The target is a DUF1659 domain-containing protein from Bacillota. Its binding site is one face of a helix, together with neighbouring strands and loops.

Target sequence: MAVTANVKSVGLKIVSNYGEENGKIVKKSKTYSDVKSDATNESIYNTYKLIKNMQEPIGESCTKTIAEELMDVA

Starting nanobody (VHH) sequence: EVQLVESGGGLVQPGRSLTLSCAASGFTSGIEAMGWYRQAPGKQRELVAAIAGGATFYADSVKGRFTISRDNAKNSIYLQMNSLRPEDTALYYCAALSRYRGKDTTYWGQGTQVTVSS

A model of the two together, with the target as the first chain:
């Protein structure tokens, strides 16, 4: 049995800190989907840096998301 | 000196199109990423589109209507805005990320106004 994977989509997920509300830290995430599968990690991270430098919330993390379709190639 | 100069804004009716241009000059090192932001009165700045190393990124609100592109020879980026809506009314800024000696610096221009109104 041979199960292979094919990349279906790549995304950029950013978690940002919106500061304190009612005594608690508010964090929110935003995902930019439909990133080309051949985008380099550097280009994705540079886009994150541009976004975090232009937004008011404080950028905390940058995650590359990958979705793969699994197939049985018998 | 570093400059980002936006152009192409104006007053248009809903459903029409505009193309924004941003020319970058004065950069001594490579530009790692460029993008368009917009700010409507009383709202926070939001990303519209970004491009880095051939990868493009869009806000959900503009996906399918706006297209970012880059001309490396002219060191310029463009934003094709189709099917414009009144909620697209904003001051549109070009921004660029440059890395020099391990430091990232973000530059932005003065902005170009886009107004979509009947």
């Amino acid at each position: 049995m041979a199960v292979t994977a094919n990349v279906k989509s790549v995304g950029l997920k950013i978690v940002s800190n919106y500061g304190e509300e009612n005594g608690k830290i508010v964090k929110k995430s935003k995902t930019y989907s439909d990133v080309k599968s051949d985008a380099t990690n550097e280009s994705i991270y540079n886009t994150y840096k541009l976004i975090k430098n232009m937004q008011e919330p404080i950028g905390e993390s940058c995650t590359k998301t990958i979705a793969e379709e699994l197939m049985d190639v018998a | 000196e570093v400059q980002l100069v936006e152009s192409g804004g104006g007053l248009v009716q809903p459903g029409r199109s505009l193309t924004l241009s941003c020319a970058a000059s004065g950069f001594t090192s490579g530009i790692e990423a460029m993008g368009w932001y917009r700010q409507a009165p009383g709202k926070q700045r939001e990303l519209v589109a970004a491009i880095a190393g051939g990868a493009t990124f869009y806000a959900d609100s503009v996906k399918g209507r706006f297209t970012i592109s880059r001309d490396n020879a002219k060191n310029s980026i463009y934003l094709q805005m189709n099917s414009l809506r009144p909620e697209d009314t904003a001051l549109y800024y070009c921004a660029a990320l440059s890395r020099y000696r391990g430091k990232d610096t973000t530059y932005w221009g003065q902005g170009t106004q886009v107004t979509v109104s009947s």

Numbering is sequential along each chain, not by an antibody scheme, and every change is to the binder. All structures and outcomes are computational predictions, not measurements.

The starting nanobody is the first working design. Its framework residues Y37, R45 and W108 gather around target M54, and all three CDRs reach the helix.

## Candidate 1

With A52L+A96L, the working design remains by far the better predicted binder. Originally, A52 in CDR2 rests against target S43, and A96 in CDR3 grazes target L50. The variant cannot be placed reliably, so crowding by either leucine is only a guess.

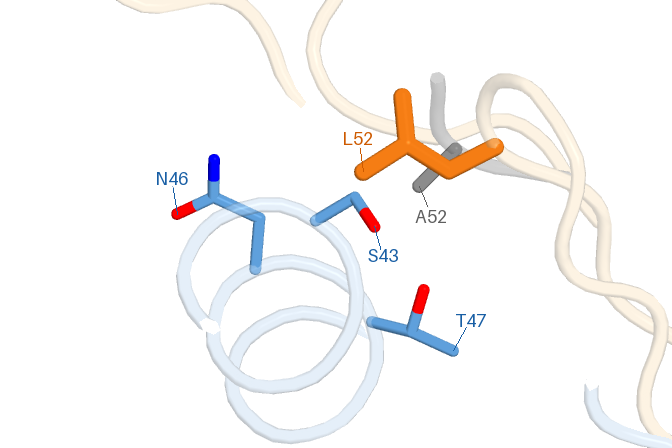
A52L beside target S43, N46 and T47, with the old side chain gray, the new one orange and target residues blue. Dashes in these pictures mark polar contacts in a single prediction; the description keeps to bonds found in a majority of the models.

## Candidate 2

Once A96M+T106V is made, the modelled interaction is strengthened. In CDR3, V106 gives up threonine's hydrogen bond to target N53 but extends its packing from target N53 and M54 to L50. Binder position 96 stays peripheral, and Y37 loses its hydrogen bonds to the target backbone. Better nonpolar packing may outweigh these losses, although neither change is isolated. Both are carried forward.

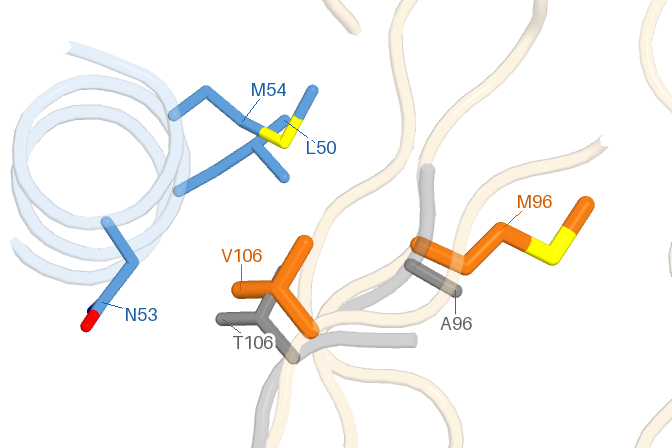
T106V and A96M with target L50, N53 and M54.

## Candidate 3

The T56F+M96G variant is predicted to bind far worse than the working design. In CDR2, F56 gains contact with target K36, but neighbouring A55 leaves target A39. Binder position 96 still only brushes target L50, so any harm from glycine may come from loosening the base of CDR3.

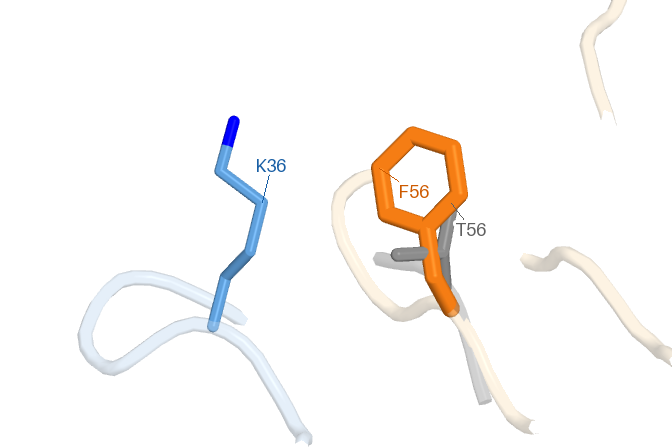
T56F with target K36.

## Candidate 4

Predicted affinity goes down with G54E. This CDR2 glycine has no stable contact, and glutamate only skims target K36, while binder A55 loses target A39. The long, charged side chain may shift the loop without finding a firm partner.

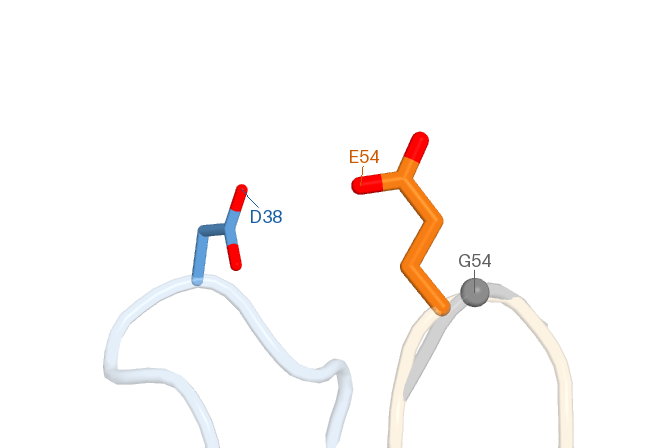
G54E with target D38.

## Candidate 5

F57I is expected to outperform the working design. In CDR2, isoleucine keeps target L12 and T47 and exchanges target V35 and I44 for Y32. Binder A52 gains a backbone hydrogen bond to target S43 and packing against N46, and binder E32 gains a salt bridge to target K49, though some packing elsewhere is lost. The smaller hydrophobic side chain may let CDR2 settle against the helix. The change is kept.

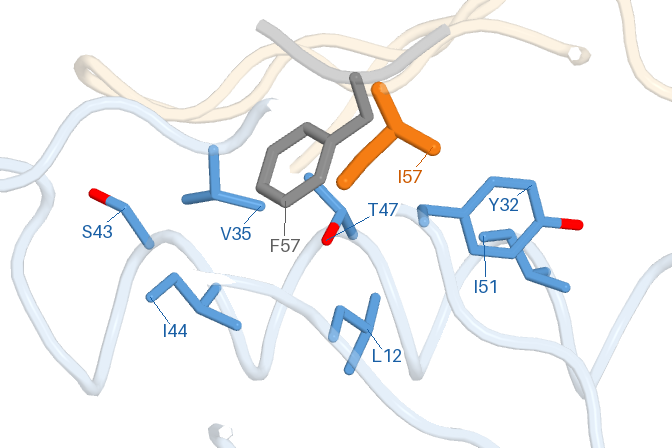
F57I among target L12, Y32, V35, I44 and T47.

## Candidate 6

Once G53Y+D104E is made, the computed interaction is severely undermined. Binder E104 retains aspartate's salt bridge to target K49. Binder Y53 adds a backbone hydrogen bond to target S43, which glycine hardly reaches, but binder A52 loses target N46. A bulky ring may disturb CDR2, though the contacts do not explain so large a drop.

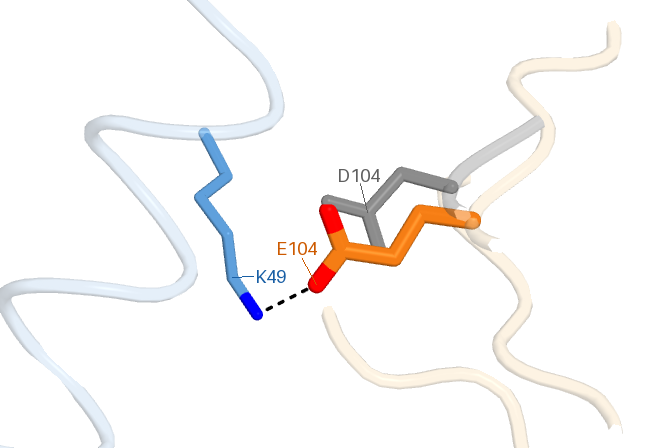
D104E with target K49.

## Candidate 7

The E32L+G54A variant is predicted to bind about as well as the working design. In CDR1, L32 trades the salt bridge with target K49 for packing on N46, while binder A54 firms up a faint contact with target A39. Gains and losses appear to cancel, and neither change is kept.

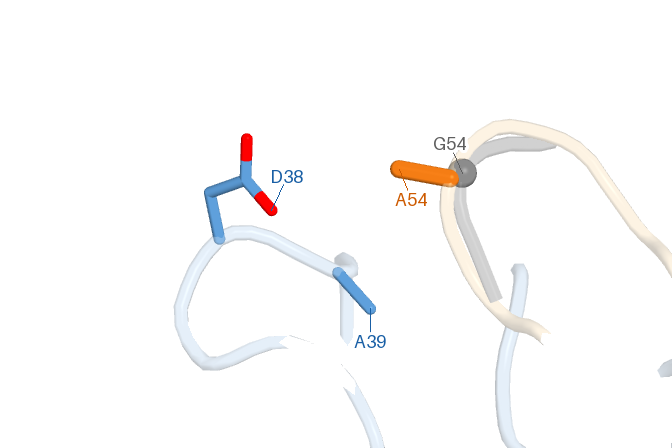
G54A with target D38 and A39.

## Candidate 8

Predicted affinity falls with G53I+A95V. Binder V95 adds target L50 to alanine's contact with M54, and binder I53 gains a backbone hydrogen bond to target S43. However, binder A52 loses its own bond to S43 and its contact with target N46, suggesting that the added bulk unseats CDR2.

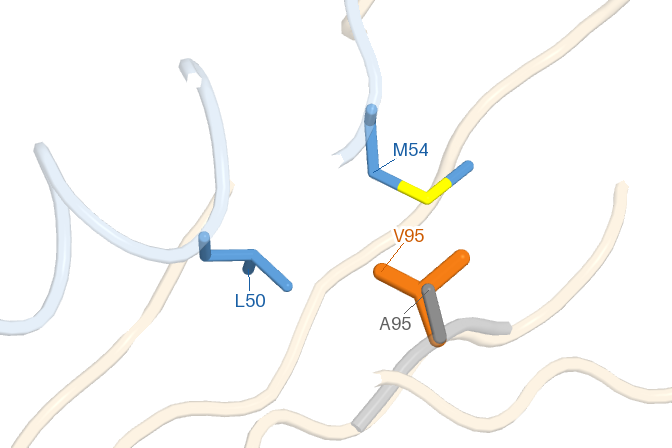
A95V with target L50 and M54.

## Candidate 9

With G53N+G54T, the working design is outperformed in the prediction. Where glycine makes only glancing contacts, binder T54 hydrogen-bonds to the side chain and backbone of target T40, and to S43. Binder N53 remains marginal, and binder A50 now meets target T47. Threonine's short, hydroxyl-bearing side chain suits this polar patch and probably contributes, though it is not tested alone. Both changes are carried forward.

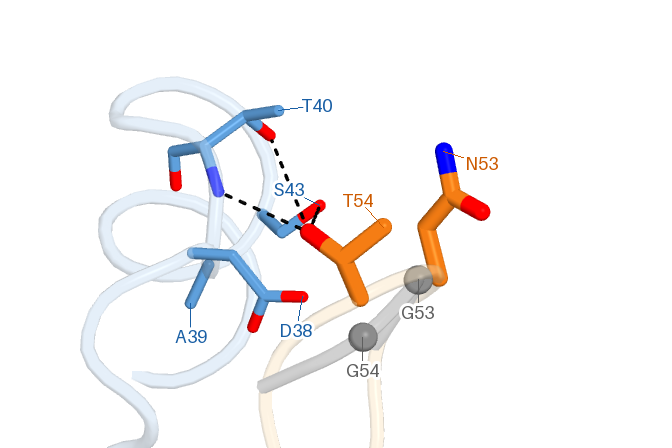
G54T and G53N with target D38, A39, T40 and S43.

## Candidate 10

Once E32L+T54A is made, the modelled interaction is greatly weakened. Alanine loses the hydrogen bonds to target T40 and S43, and leucine again swaps the target K49 salt bridge for contact with N46. The same pair of residues is tolerated in candidate 7, so removing threonine is the likelier cause.

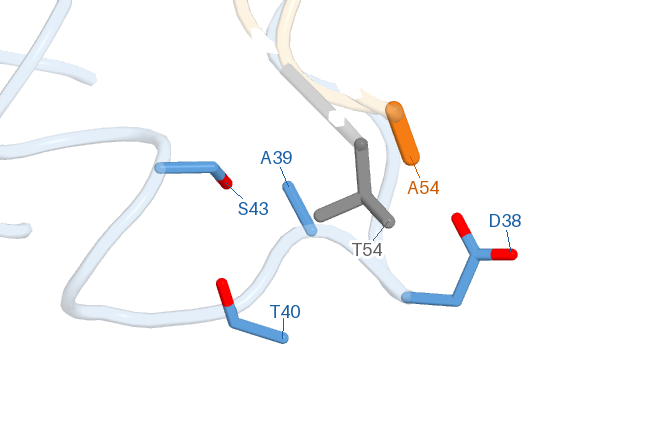
T54A with target D38, A39, T40 and S43.

## Candidate 11

The I57Q+R99W variant is a far worse predicted binder than the working design. It removes the charge of binder R99 from beside target K49, but also puts a polar amide where isoleucine meets target L12, Y32 and T47. No dependable bound arrangement emerges, so the cause is unresolved.

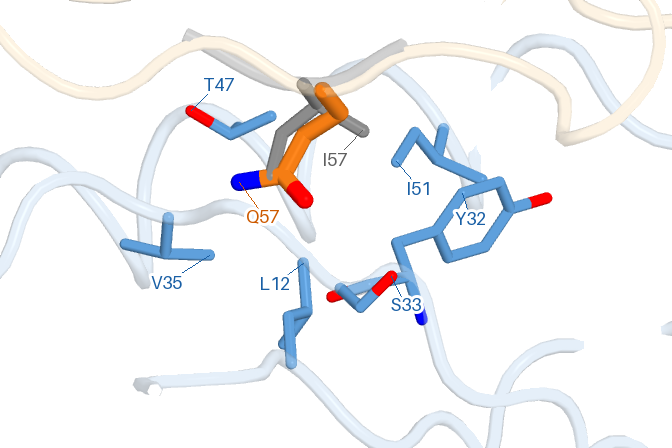
I57Q among target L12, Y32, V35 and T47.

## Candidate 12

Predicted affinity drops sharply with A50M. In CDR2, alanine touches target T47, and methionine also reaches target L50 and I51. Yet binder E32 trades its salt bridge for contacts with target N46, which binder A52 no longer touches. The longer side chain probably wedges the surfaces out of alignment.

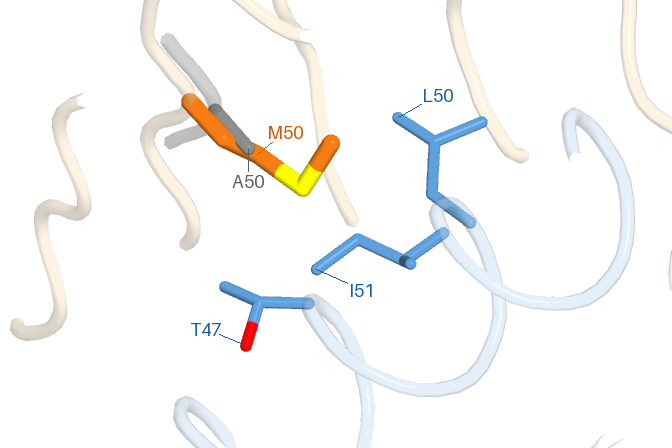
A50M with target T47, L50 and I51.

## Candidate 13

L97N is expected to roughly match the working design. In CDR3, asparagine keeps leucine's contact with target K49, adds L50 and hydrogen-bonds to target N53, while binder D104 loses its packing on K49. The new bond may only repay the cost of burying an amide. The change is not kept.

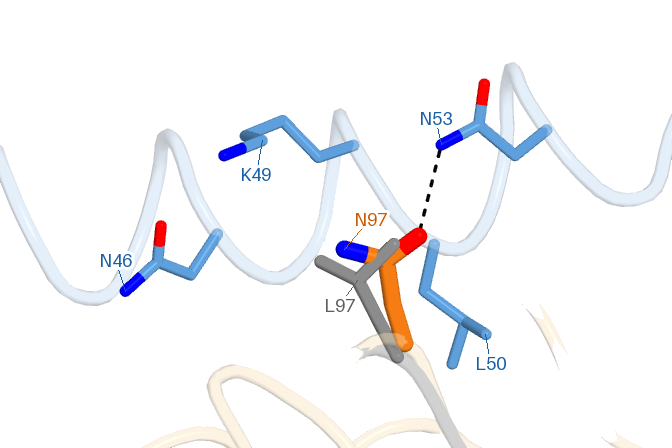
L97N with target N46, K49, L50 and N53.

## Candidate 14

Once G35W+T56D is made, the computed interaction is badly undermined. Beforehand, binder G35 lightly touches target L50, and binder T56 skims target V35 and K36. Tryptophan may not fit the space glycine leaves, but the variant's placement is too uncertain to tell.

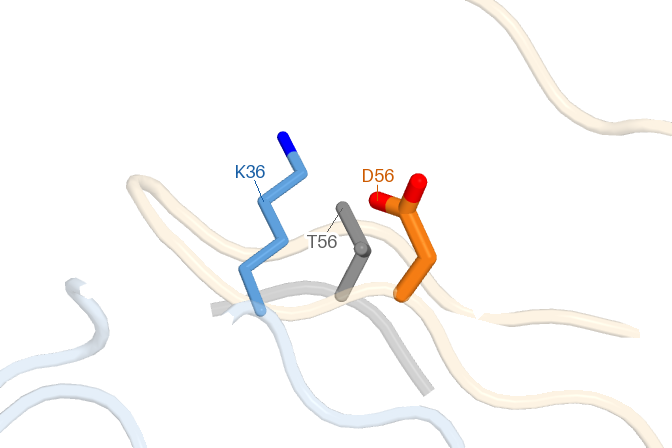
T56D with target K36.

## Candidate 15

The E32N variant is about as good a predicted binder as the working design, which is retained. Asparagine forfeits the salt bridge to target K49 and scarcely reaches target N46, suggesting that this CDR1 salt bridge contributes little.

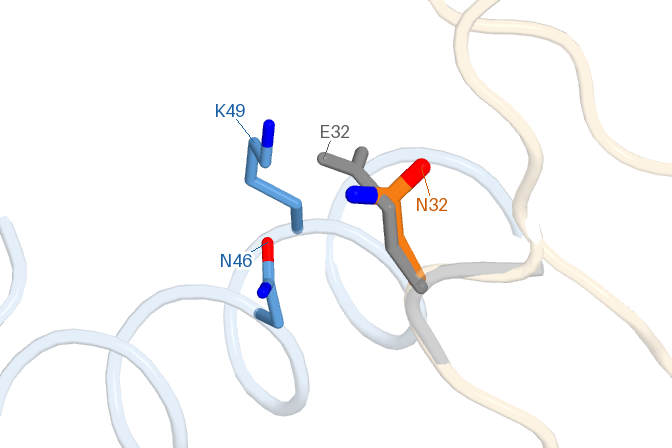
E32N with target N46 and K49.

## Candidate 16

Predicted affinity declines with A52T+A55T. Binder T55 keeps its packing on target S43 and I44 and adds a hydrogen bond to T47. However, binder T52 loses alanine's backbone bond to target S43 and contact with N46, and binder T54 loses a bond to target T40. Branched side chains may crowd this close-fitting loop.

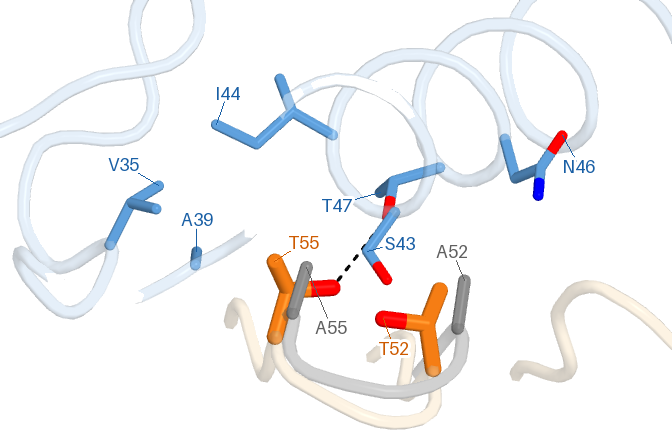
A55T and A52T with target S43, I44, N46 and T47.

## Candidate 17

With D104G, the working design remains the better predicted binder. Glycine gives up both aspartate's salt bridge and its packing with target K49, and gains nothing in return. This CDR3 pairing therefore seems to matter, although added loop flexibility could also contribute.

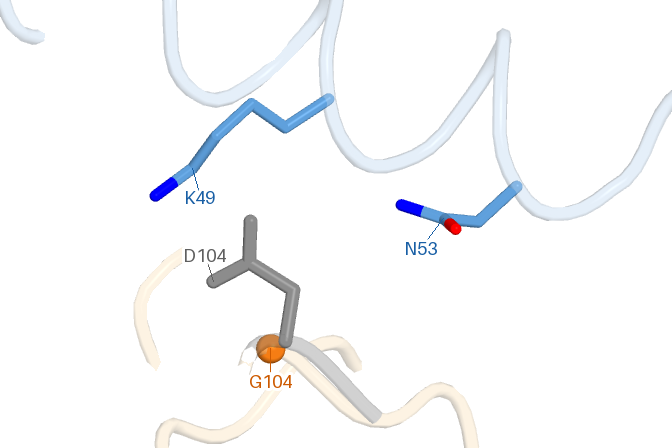
D104G with target K49 and N53.

## Candidate 18

Once A50N+Y58I is made, the modelled interaction is weakened. Binder N50 adds a hydrogen bond to the backbone of target T47, while binder position 58 stays at the fringe of target Y32. As with A50M, binder E32 loses its salt bridge and A52 loses target N46, again suggesting limited room at binder position 50.

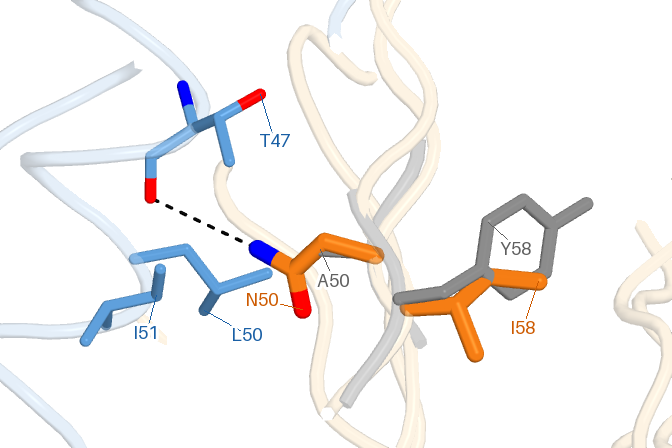
A50N and Y58I with target T47, L50 and I51.

## Final design

The best design is candidate 9, which carries G53N+G54T+F57I+A96M+T106V. Its interface is confidently modelled, and it is predicted to bind far better than the starting nanobody.

Final sequence: EVQLVESGGGLVQPGRSLTLSCAASGFTSGIEAMGWYRQAPGKQRELVAAIANTATIYADSVKGRFTISRDNAKNSIYLQMNSLRPEDTALYYCAMLSRYRGKDTVYWGQGTQVTVSS

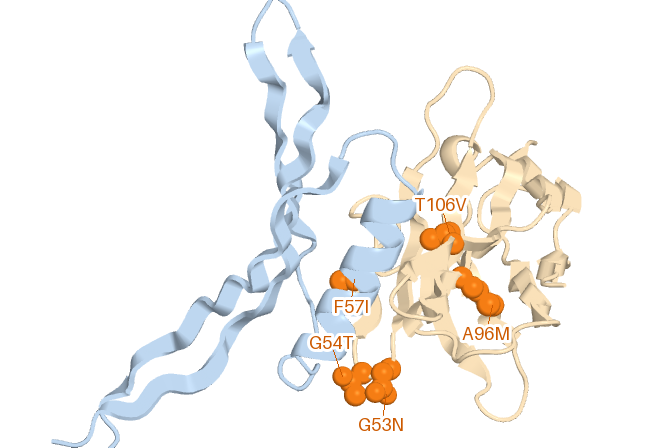
The final complex, with the target pale blue, the binder pale orange and side chains that differ from the start as orange spheres.

## What the target wants

The predictions favor a largely nonpolar surface around target M54, supplied by binder Y37, A95, V106 and W108, with R45 bonding to its backbone. They also favor isoleucine over phenylalanine at binder position 57, against target L12, Y32 and T47. Among polar contacts, they favor threonine at binder position 54 for target T40 and S43, and aspartate at 104 for target K49. Binder positions 32 and 97 are more forgiving.

Binder positions 50 and 52 are best left as alanine, since every variant enlarging them fares worse, and glutamate at 54 is best avoided. Bulk at binder positions 35 or 53, a polar residue at 57 and glycine at 96 are also suspect, though each is tested only in a pair. Overall, the predictions favor keeping CDR2 seated against the helix over adding contacts that displace it.